Fitting a helical minibinder to an acidic sheet on a Paenibacillus immunity protein

The site on this immunity 53 family protein from Paenibacillus posed a problem of mixed chemistry. Its strands displayed aromatic and aliphatic side chains among many acidic ones, so a binder had to cover nonpolar surface without stranding nearby charges away from water. All structures and binding outcomes described here were computed, and none was measured.

Target sequence: MLSLQNNVSKKEVDTLDTLKWLQTWYEQNCNGDWEHSNGVKIETVDNPGWYVEINLVETKLEYKCFDLKEIEKDEQNWYYCKVEDGVFHGAGGAGNLEEILICFKQWATEE

Starting binder, 65 residues: QEELSEEEEEEEERNERLLRRFRRLLRMYKRNGNPSILYFGFMLVAEQGNSEVIREAWRIFLEAQ

In silico complex, binder last:
Amino acid sequence: MLSLQNNVSKKEVDTLDTLKWLQTWYEQNCNGDWEHSNGVKIETVDNPGWYVEINLVETKLEYKCFDLKEIEKDEQNWYYCKVEDGVFHGAGGAGNLEEILICFKQWATEE
Amino acid sequence: QEELSEEEEEEEERNERLLRRFRRLLRMYKRNGNPSILYFGFMLVAEQGNSEVIREAWRIFLEAQ
Repeated sequence: MLSLQNNVSKKEVDTLDTLKWLQTWYEQNCNGDWEHSNGVKIETVDNPGWYVEINLVETKLEYKCFDLKEIEKDEQNWYYCKVEDGVFHGAGGAGNLEEILICFKQWATEE
Repeated sequence: QEELSEEEEEEEERNERLLRRFRRLLRMYKRNGNPSILYFGFMLVAEQGNSEVIREAWRIFLEAQ
């Protein structure tokens, strides 16, 4: 099976890895029960921007410590991420969805 | 008349930053209607803010009703 990484940039590779990782993470937590009340919510907001909500209850991440992530580059380029009460929250500008998801993956896979 | 200490200037700058973040998330909440966004906005203020800035965030929210 041929690799998808021929001639693509490092950033494009990291983005593909994050989306595939998120799909696998979600799939691994589906057990016929968890997914009825839990999951991944990604929505646009008329701000403009993105809101991301990932429920961590009864996953390996439920009690994992999260250091607040906050980036403010300018009025259009910003995002914040935090875990509280078993939920990962992310919010950001219209161009910041990738950074929010990368933040979740990086946190979830580090040590 | 009165001169802010260096510590008071740093606190004002932090409070301004925290309230700016809160207003961004409050605006998102008002346009989307999702209460989790509002909760997230208050949570960000509470992470780094003192009781004074938290009370100001509440005042801003209540005036926007």

The starting model used two helices. The first set arginines against the target's Asp46, Glu70, Glu72 and Glu75. The second laid Phe40 across the target's sheet and paired Glu47 with its Lys82. Each trial edited the current lead, initially this design, and was compared with it.

Introduced together in trial 1, M28I and S36H produced a predicted loss in binding. The binder's Met28 had rested on the target's Val45, Asn47, Gly49 and Trp78, while Ser36 hydrogen-bonded to the target's Glu53. The variant could not be placed reliably. A branched isoleucine or a bulkier histidine may have fitted poorly, but their effects were inseparable, and both were dropped.

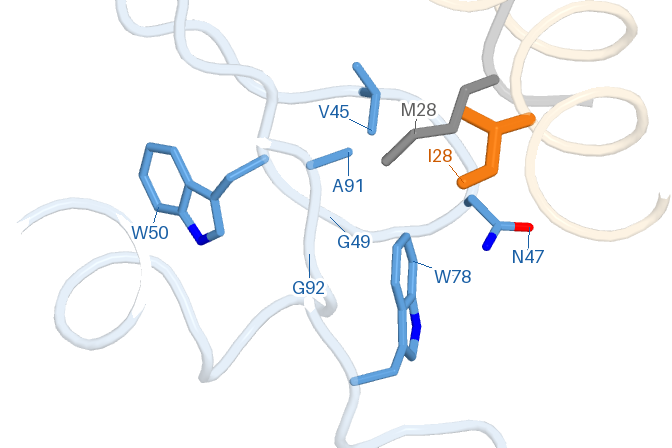
M28I is shown with the old side chain gray, the new one orange, and target residues including Val45, Gly49 and Trp78 blue. Each close-up shows one of several predicted models, with close polar atoms joined by dashes; the text goes by what most predictions agree on, which may be fewer bonds.

With R21P, R24M and R31K in trial 2, predicted binding weakened. All three arginines, on the first helix, had formed salt bridges to target acids, and no dependable complex emerged without them. Two edits removed positive charge, and proline probably disturbed the helix as well. The lead stayed unchanged.

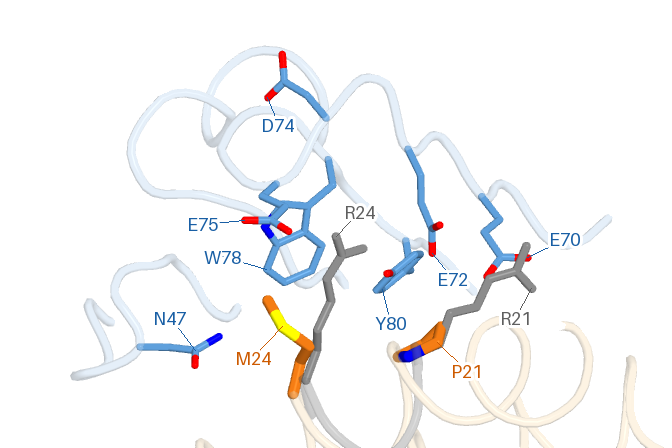
R24M and R21P appear near the target's Glu70, Glu72, Glu75, Trp78 and Tyr80.

In trial 3, R17K and M43A rendered the modelled binder stickier toward the target. Arg17 had only grazed the target's Glu72, and lysine made no lasting contact. On the second helix, Ala43 kept methionine's packing against the target's Lys82 and Glu84 but lost His89, while the binder's Tyr39 gained a hydrogen bond to Glu84. The smaller residue may have let the helix settle better. Both edits were kept.

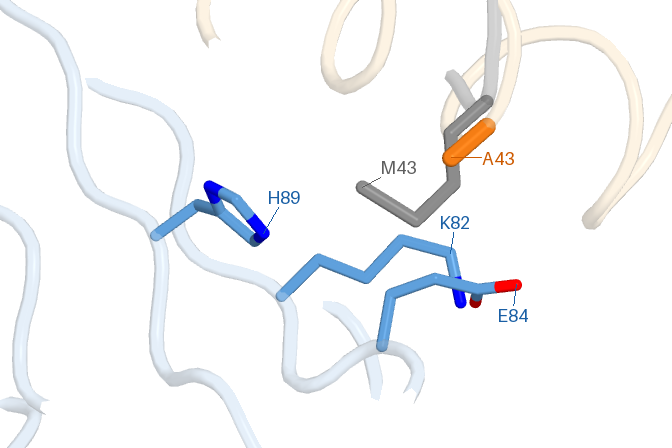
M43A is drawn beside the target's Lys82, Glu84 and His89.

R27S and Q48E, in trial 4, produced a computed gain in binding and entered the lead. Ser27 hydrogen-bonded to the target's Asn47, which arginine had hardly reached, and the binder's Met28 and Arg31 rearranged their contacts nearby. Glu48 gave up glutamine's packing on the target's Leu68 and sat near the like-charged Glu70. The serine looked the likelier benefit, though it was not tested alone.

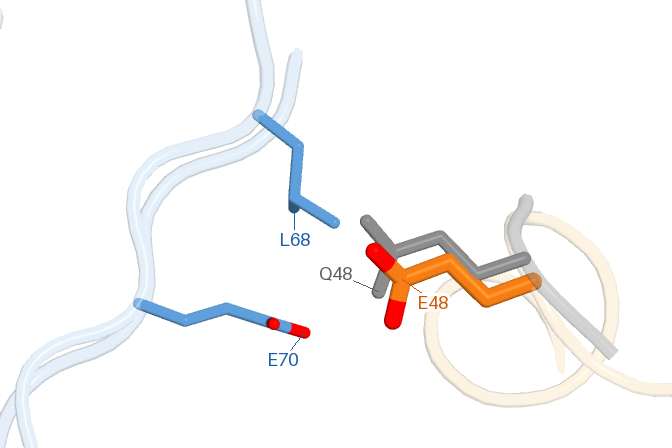
Q48E is shown with the target's Leu68 and Glu70.

With I37F and E47D in trial 5, predicted binding weakened sharply, and both were discarded. The binder's Ile37 had packed on the target's Tyr51, and Glu47 had bridged to the target's Lys82. One edit added bulk and the other shortened an acid's reach, but the resulting model was too uncertain to show which mattered.

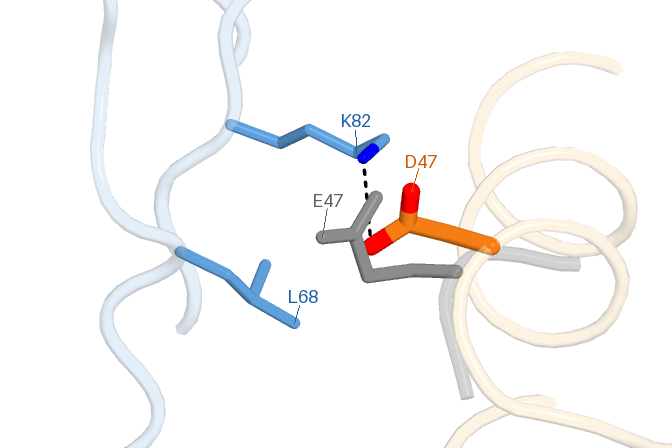
E47D appears alongside the target's Leu68 and Lys82.

In trial 6, R31I and E48D left the modelled binder less sticky and were not kept. Ile31 still packed against the target's loop around Asp46 but could not reproduce arginine's salt bridge to that residue. The binder's Asp48, like the glutamate before it, lay near the target's Glu70. Losing the charge pair was a plausible cause.

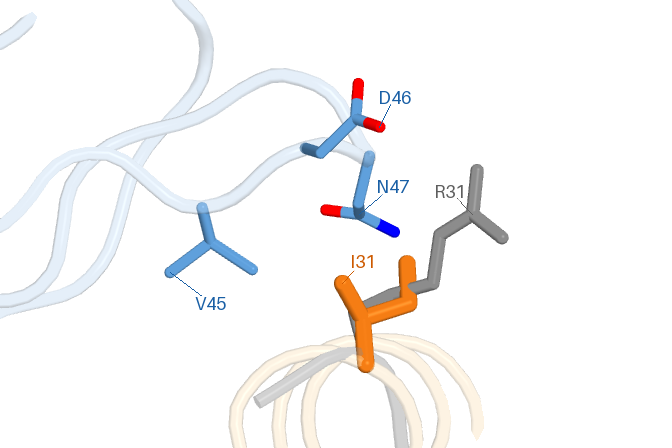
R31I is drawn against the target's Val45, Asp46 and Asn47.

Introduced in trial 7, R24K and S36K produced a predicted loss in binding, so the lead stood. Lys24 still lay on the target's Trp78 and Tyr80 but lacked arginine's salt bridge to Glu72 and hydrogen bond to Tyr80. Lys36 gained a salt bridge to the target's Glu53 while losing serine's packing on Tyr51. Charge alone may not have replaced arginine's broad, flat hydrogen-bonding group, although either edit could have been responsible.

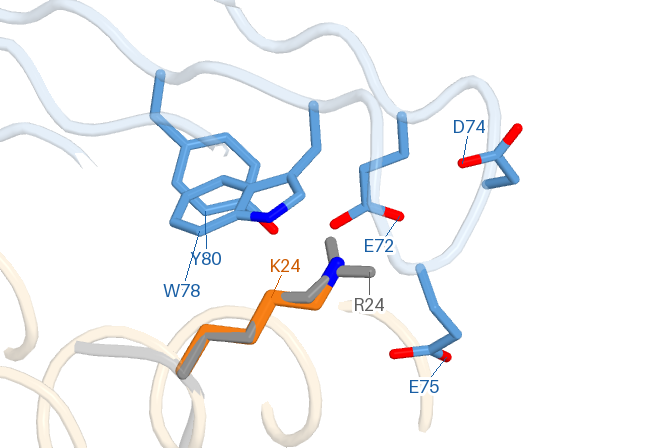
R24K is shown among the target's Glu72, Glu75, Trp78 and Tyr80.

With L19I, R21M, E47R and W58E in trial 8, computed binding improved, and all four were carried forward. Met21 surrendered arginine's salt bridges but packed on the target's Leu68, Glu70 and Tyr80, while the binder's Lys17 took up a bridge to Glu70. Arg47 paired with the target's Glu84, whereas glutamate had paired with Lys82. Binder positions 19 and 58 made no sustained target contact. Methionine plausibly suited the partly nonpolar patch, but the credit could not be divided.

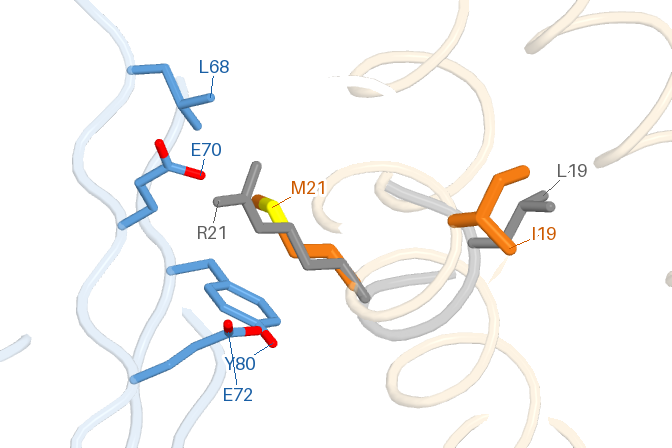
R21M and L19I appear with the target's Leu68, Glu70, Glu72 and Tyr80.

In trial 9, R47D alone made the binder no more or less sticky in the prediction and was not adopted. Aspartate exchanged the bridge to the target's Glu84 for one to Lys82, while sitting close to Glu84's like charge. With opposite charges side by side on the target, either sign apparently found a partner. This also cast suspicion on I37F in trial 5, although the surrounding sequence had since changed.

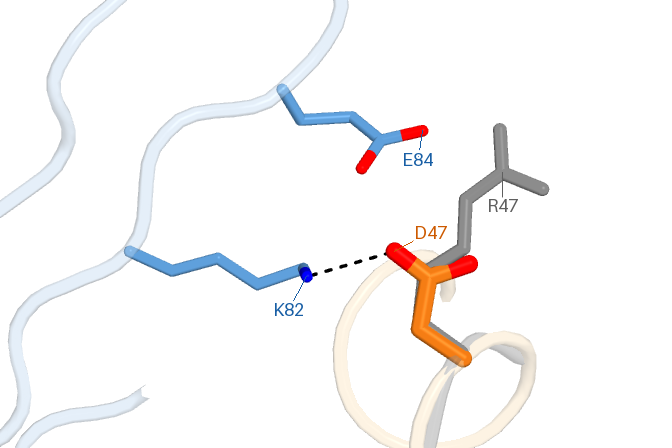
R47D is drawn beside the target's Lys82 and Glu84.

L44I, the sole edit in trial 10, produced a predicted gain in binding and joined the lead. Leucine had touched the target's Leu68 and Lys82, whereas isoleucine touched only Leu68. The binder also lost the salt bridge from Arg24 to the target's Glu75 and the hydrogen bond from Ser27 to the target's Asn47. The contacts did not explain the gain.

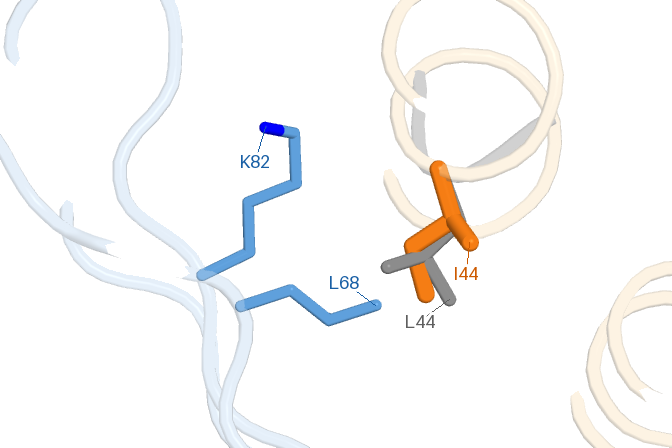
L44I is shown with the target's Leu68 and Lys82.

With L25I, N32H, A43G and I44N in trial 11, modelled binding fell steeply, and the set was rejected. Binder residues 25, 43 and 44 had packed on the target's Tyr80, Lys82 and Leu68, respectively, and Asn32 had hydrogen-bonded to the target's Glu43. No trustworthy arrangement was found. Glycine and asparagine stripped nonpolar surface from the second helix and may have destabilized it, but no single cause was isolated.

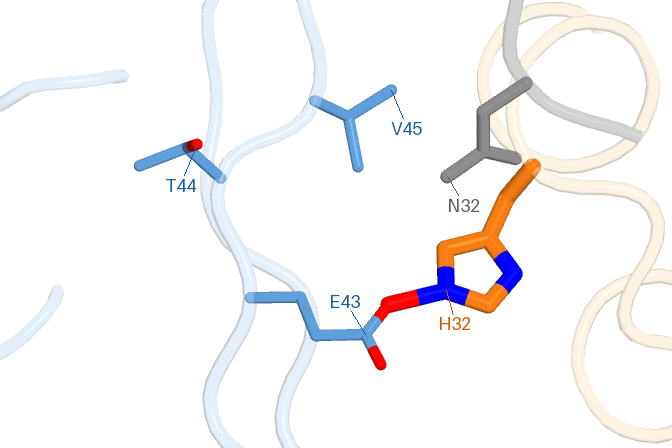
N32H appears near the target's Glu43, Thr44 and Val45.

In trial 12, A46Y, R47D and F61Y left the binder's predicted stickiness about the same, and none was retained. Binder positions 46 and 61 made no persistent target contact before or after. Asp47 again switched the salt bridge from the target's Glu84 to Lys82, consistent with the even exchange in trial 9.

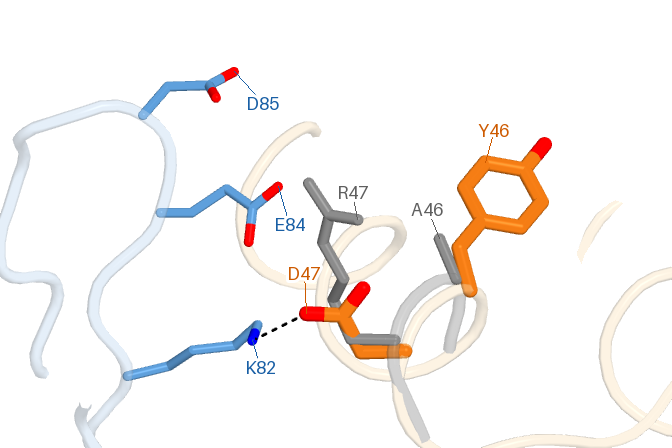
R47D and A46Y are drawn with the target's Lys82, Glu84 and Asp85.

Introduced alone in trial 13, F40M produced no net change in computed binding. Methionine kept phenylalanine's contacts with the target's Tyr80, His89, Gly90 and Ala91 but lost Cys81 and Lys82, while the binder's Ile44 picked up Lys82. This patch seemed to accept a large nonpolar side chain without requiring a ring. Phe40 stayed.

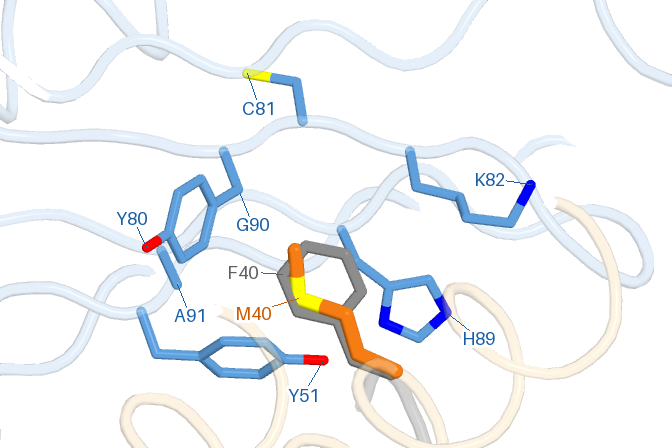
F40M is shown over the target's Tyr80, Cys81, Lys82, His89, Gly90 and Ala91.

With Y39R and R47L in trial 14, predicted binding dropped heavily, and the lead was unchanged. The binder's Tyr39 had packed on the target's Glu84 and hydrogen-bonded to Asp85, but arginine held neither, despite its complementary charge. Leu47 touched the target's Lys82 and offered no bridge to Glu84. Together the edits apparently released this edge of the site.

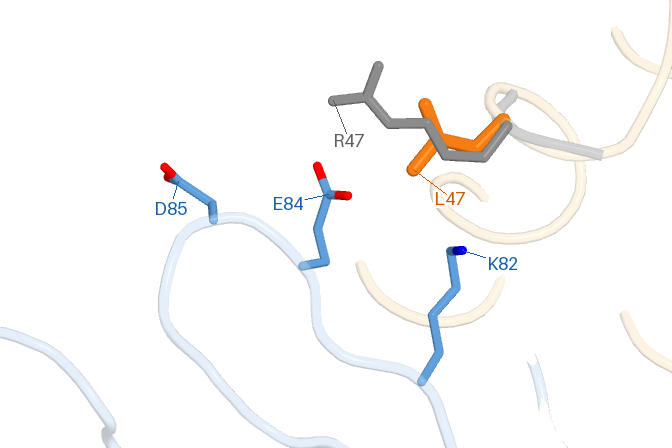
R47L appears beside the target's Lys82, Glu84 and Asp85.

In trial 15, I44M, R47A and E48L rendered the modelled binder neither more nor less sticky, and were set aside. Met44 reached beyond the target's Leu68 to Glu70, Tyr80 and Lys82, and Leu48 packed on Leu68 and Glu70. Ala47 lost the bridge to the target's Glu84, and the binder's Met21 lost some packing. The added contacts may have offset those losses. That bridge was evidently dispensable here, pointing toward Y39R as the costlier edit in trial 14.

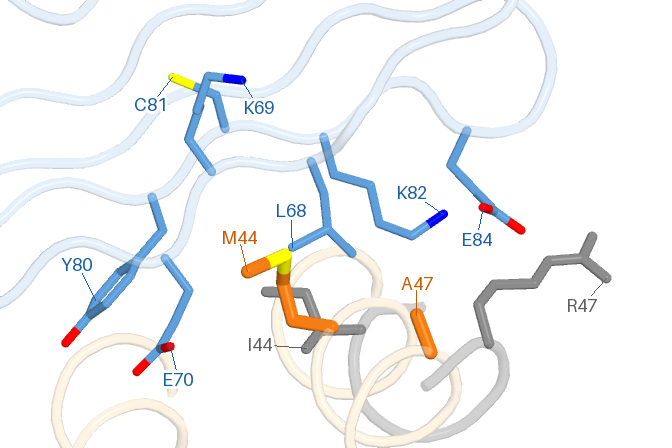
I44M and R47A are drawn with the target's Leu68, Glu70, Tyr80, Lys82 and Glu84.

N32S, S36G and R47D, introduced in trial 16, produced a predicted gain in binding and were kept. Ser32 preserved asparagine's hydrogen bond to the target's Glu43 and added packing on Val45. Gly36 lost serine's bond to the target's Glu53 but hydrogen-bonded through its backbone to Tyr51. Asp47 bridged to the target's Lys82, and the binder's Arg14 and Arg24 gained bridges to Glu70 and Glu75, respectively. Since R47D alone had been neutral, the smaller residues at 32 and 36 probably helped, perhaps by allowing a closer approach.

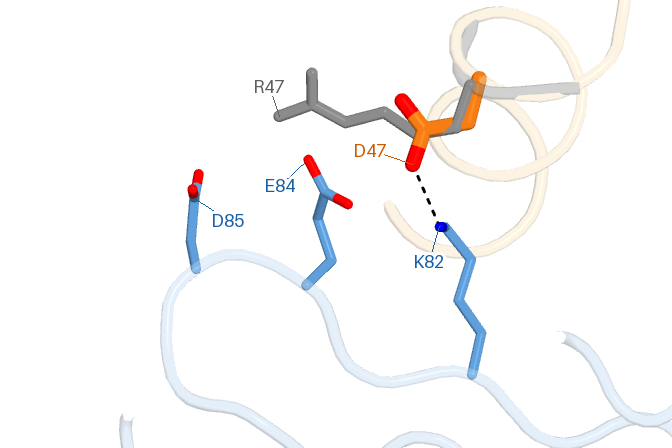
R47D is shown next to the target's Lys82, Glu84 and Asp85.

This design was the best overall, with a confidently modelled interface and far better predicted binding than the start. It carried R17K, L19I, R21M, R27S, N32S, S36G, M43A, L44I, E47D, Q48E and W58E.

Final binder: QEELSEEEEEEEERNEKLIRMFRRLLSMYKRSGNPGILYFGFAIVADEGNSEVIREAERIFLEAQ

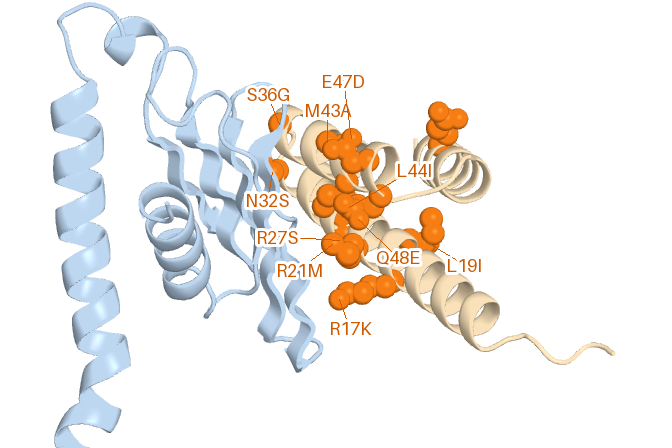
The whole final complex shows the target in pale blue, the binder in pale orange, and side chains that differ from the start as orange spheres.

The predictions favored a nonpolar center bordered by charge pairs. On the binder's first helix, that meant Met21 and Leu25 on the target's Tyr80, Met28 between Val45 and Trp78, and basic residues at 14, 17, 20 and 24 facing Glu70, Glu72 and Glu75. The binder's Arg24 and Arg31, the latter paired with the target's Asp46, appeared worth preserving, though neither was edited alone.

On the second helix, the models favored phenylalanine or methionine at 40, isoleucine at 44 against the target's Leu68, Ile37 on Tyr51, and Tyr39 beside Glu84 and Asp85. Small residues suited binder positions 32, 36 and 43, while 47 accepted either charge. On the evidence of combined edits, the predictions argued against proline in the first helix, added bulk at 36 or 37, arginine at 39, and stripping nonpolar surface from 43 and 44.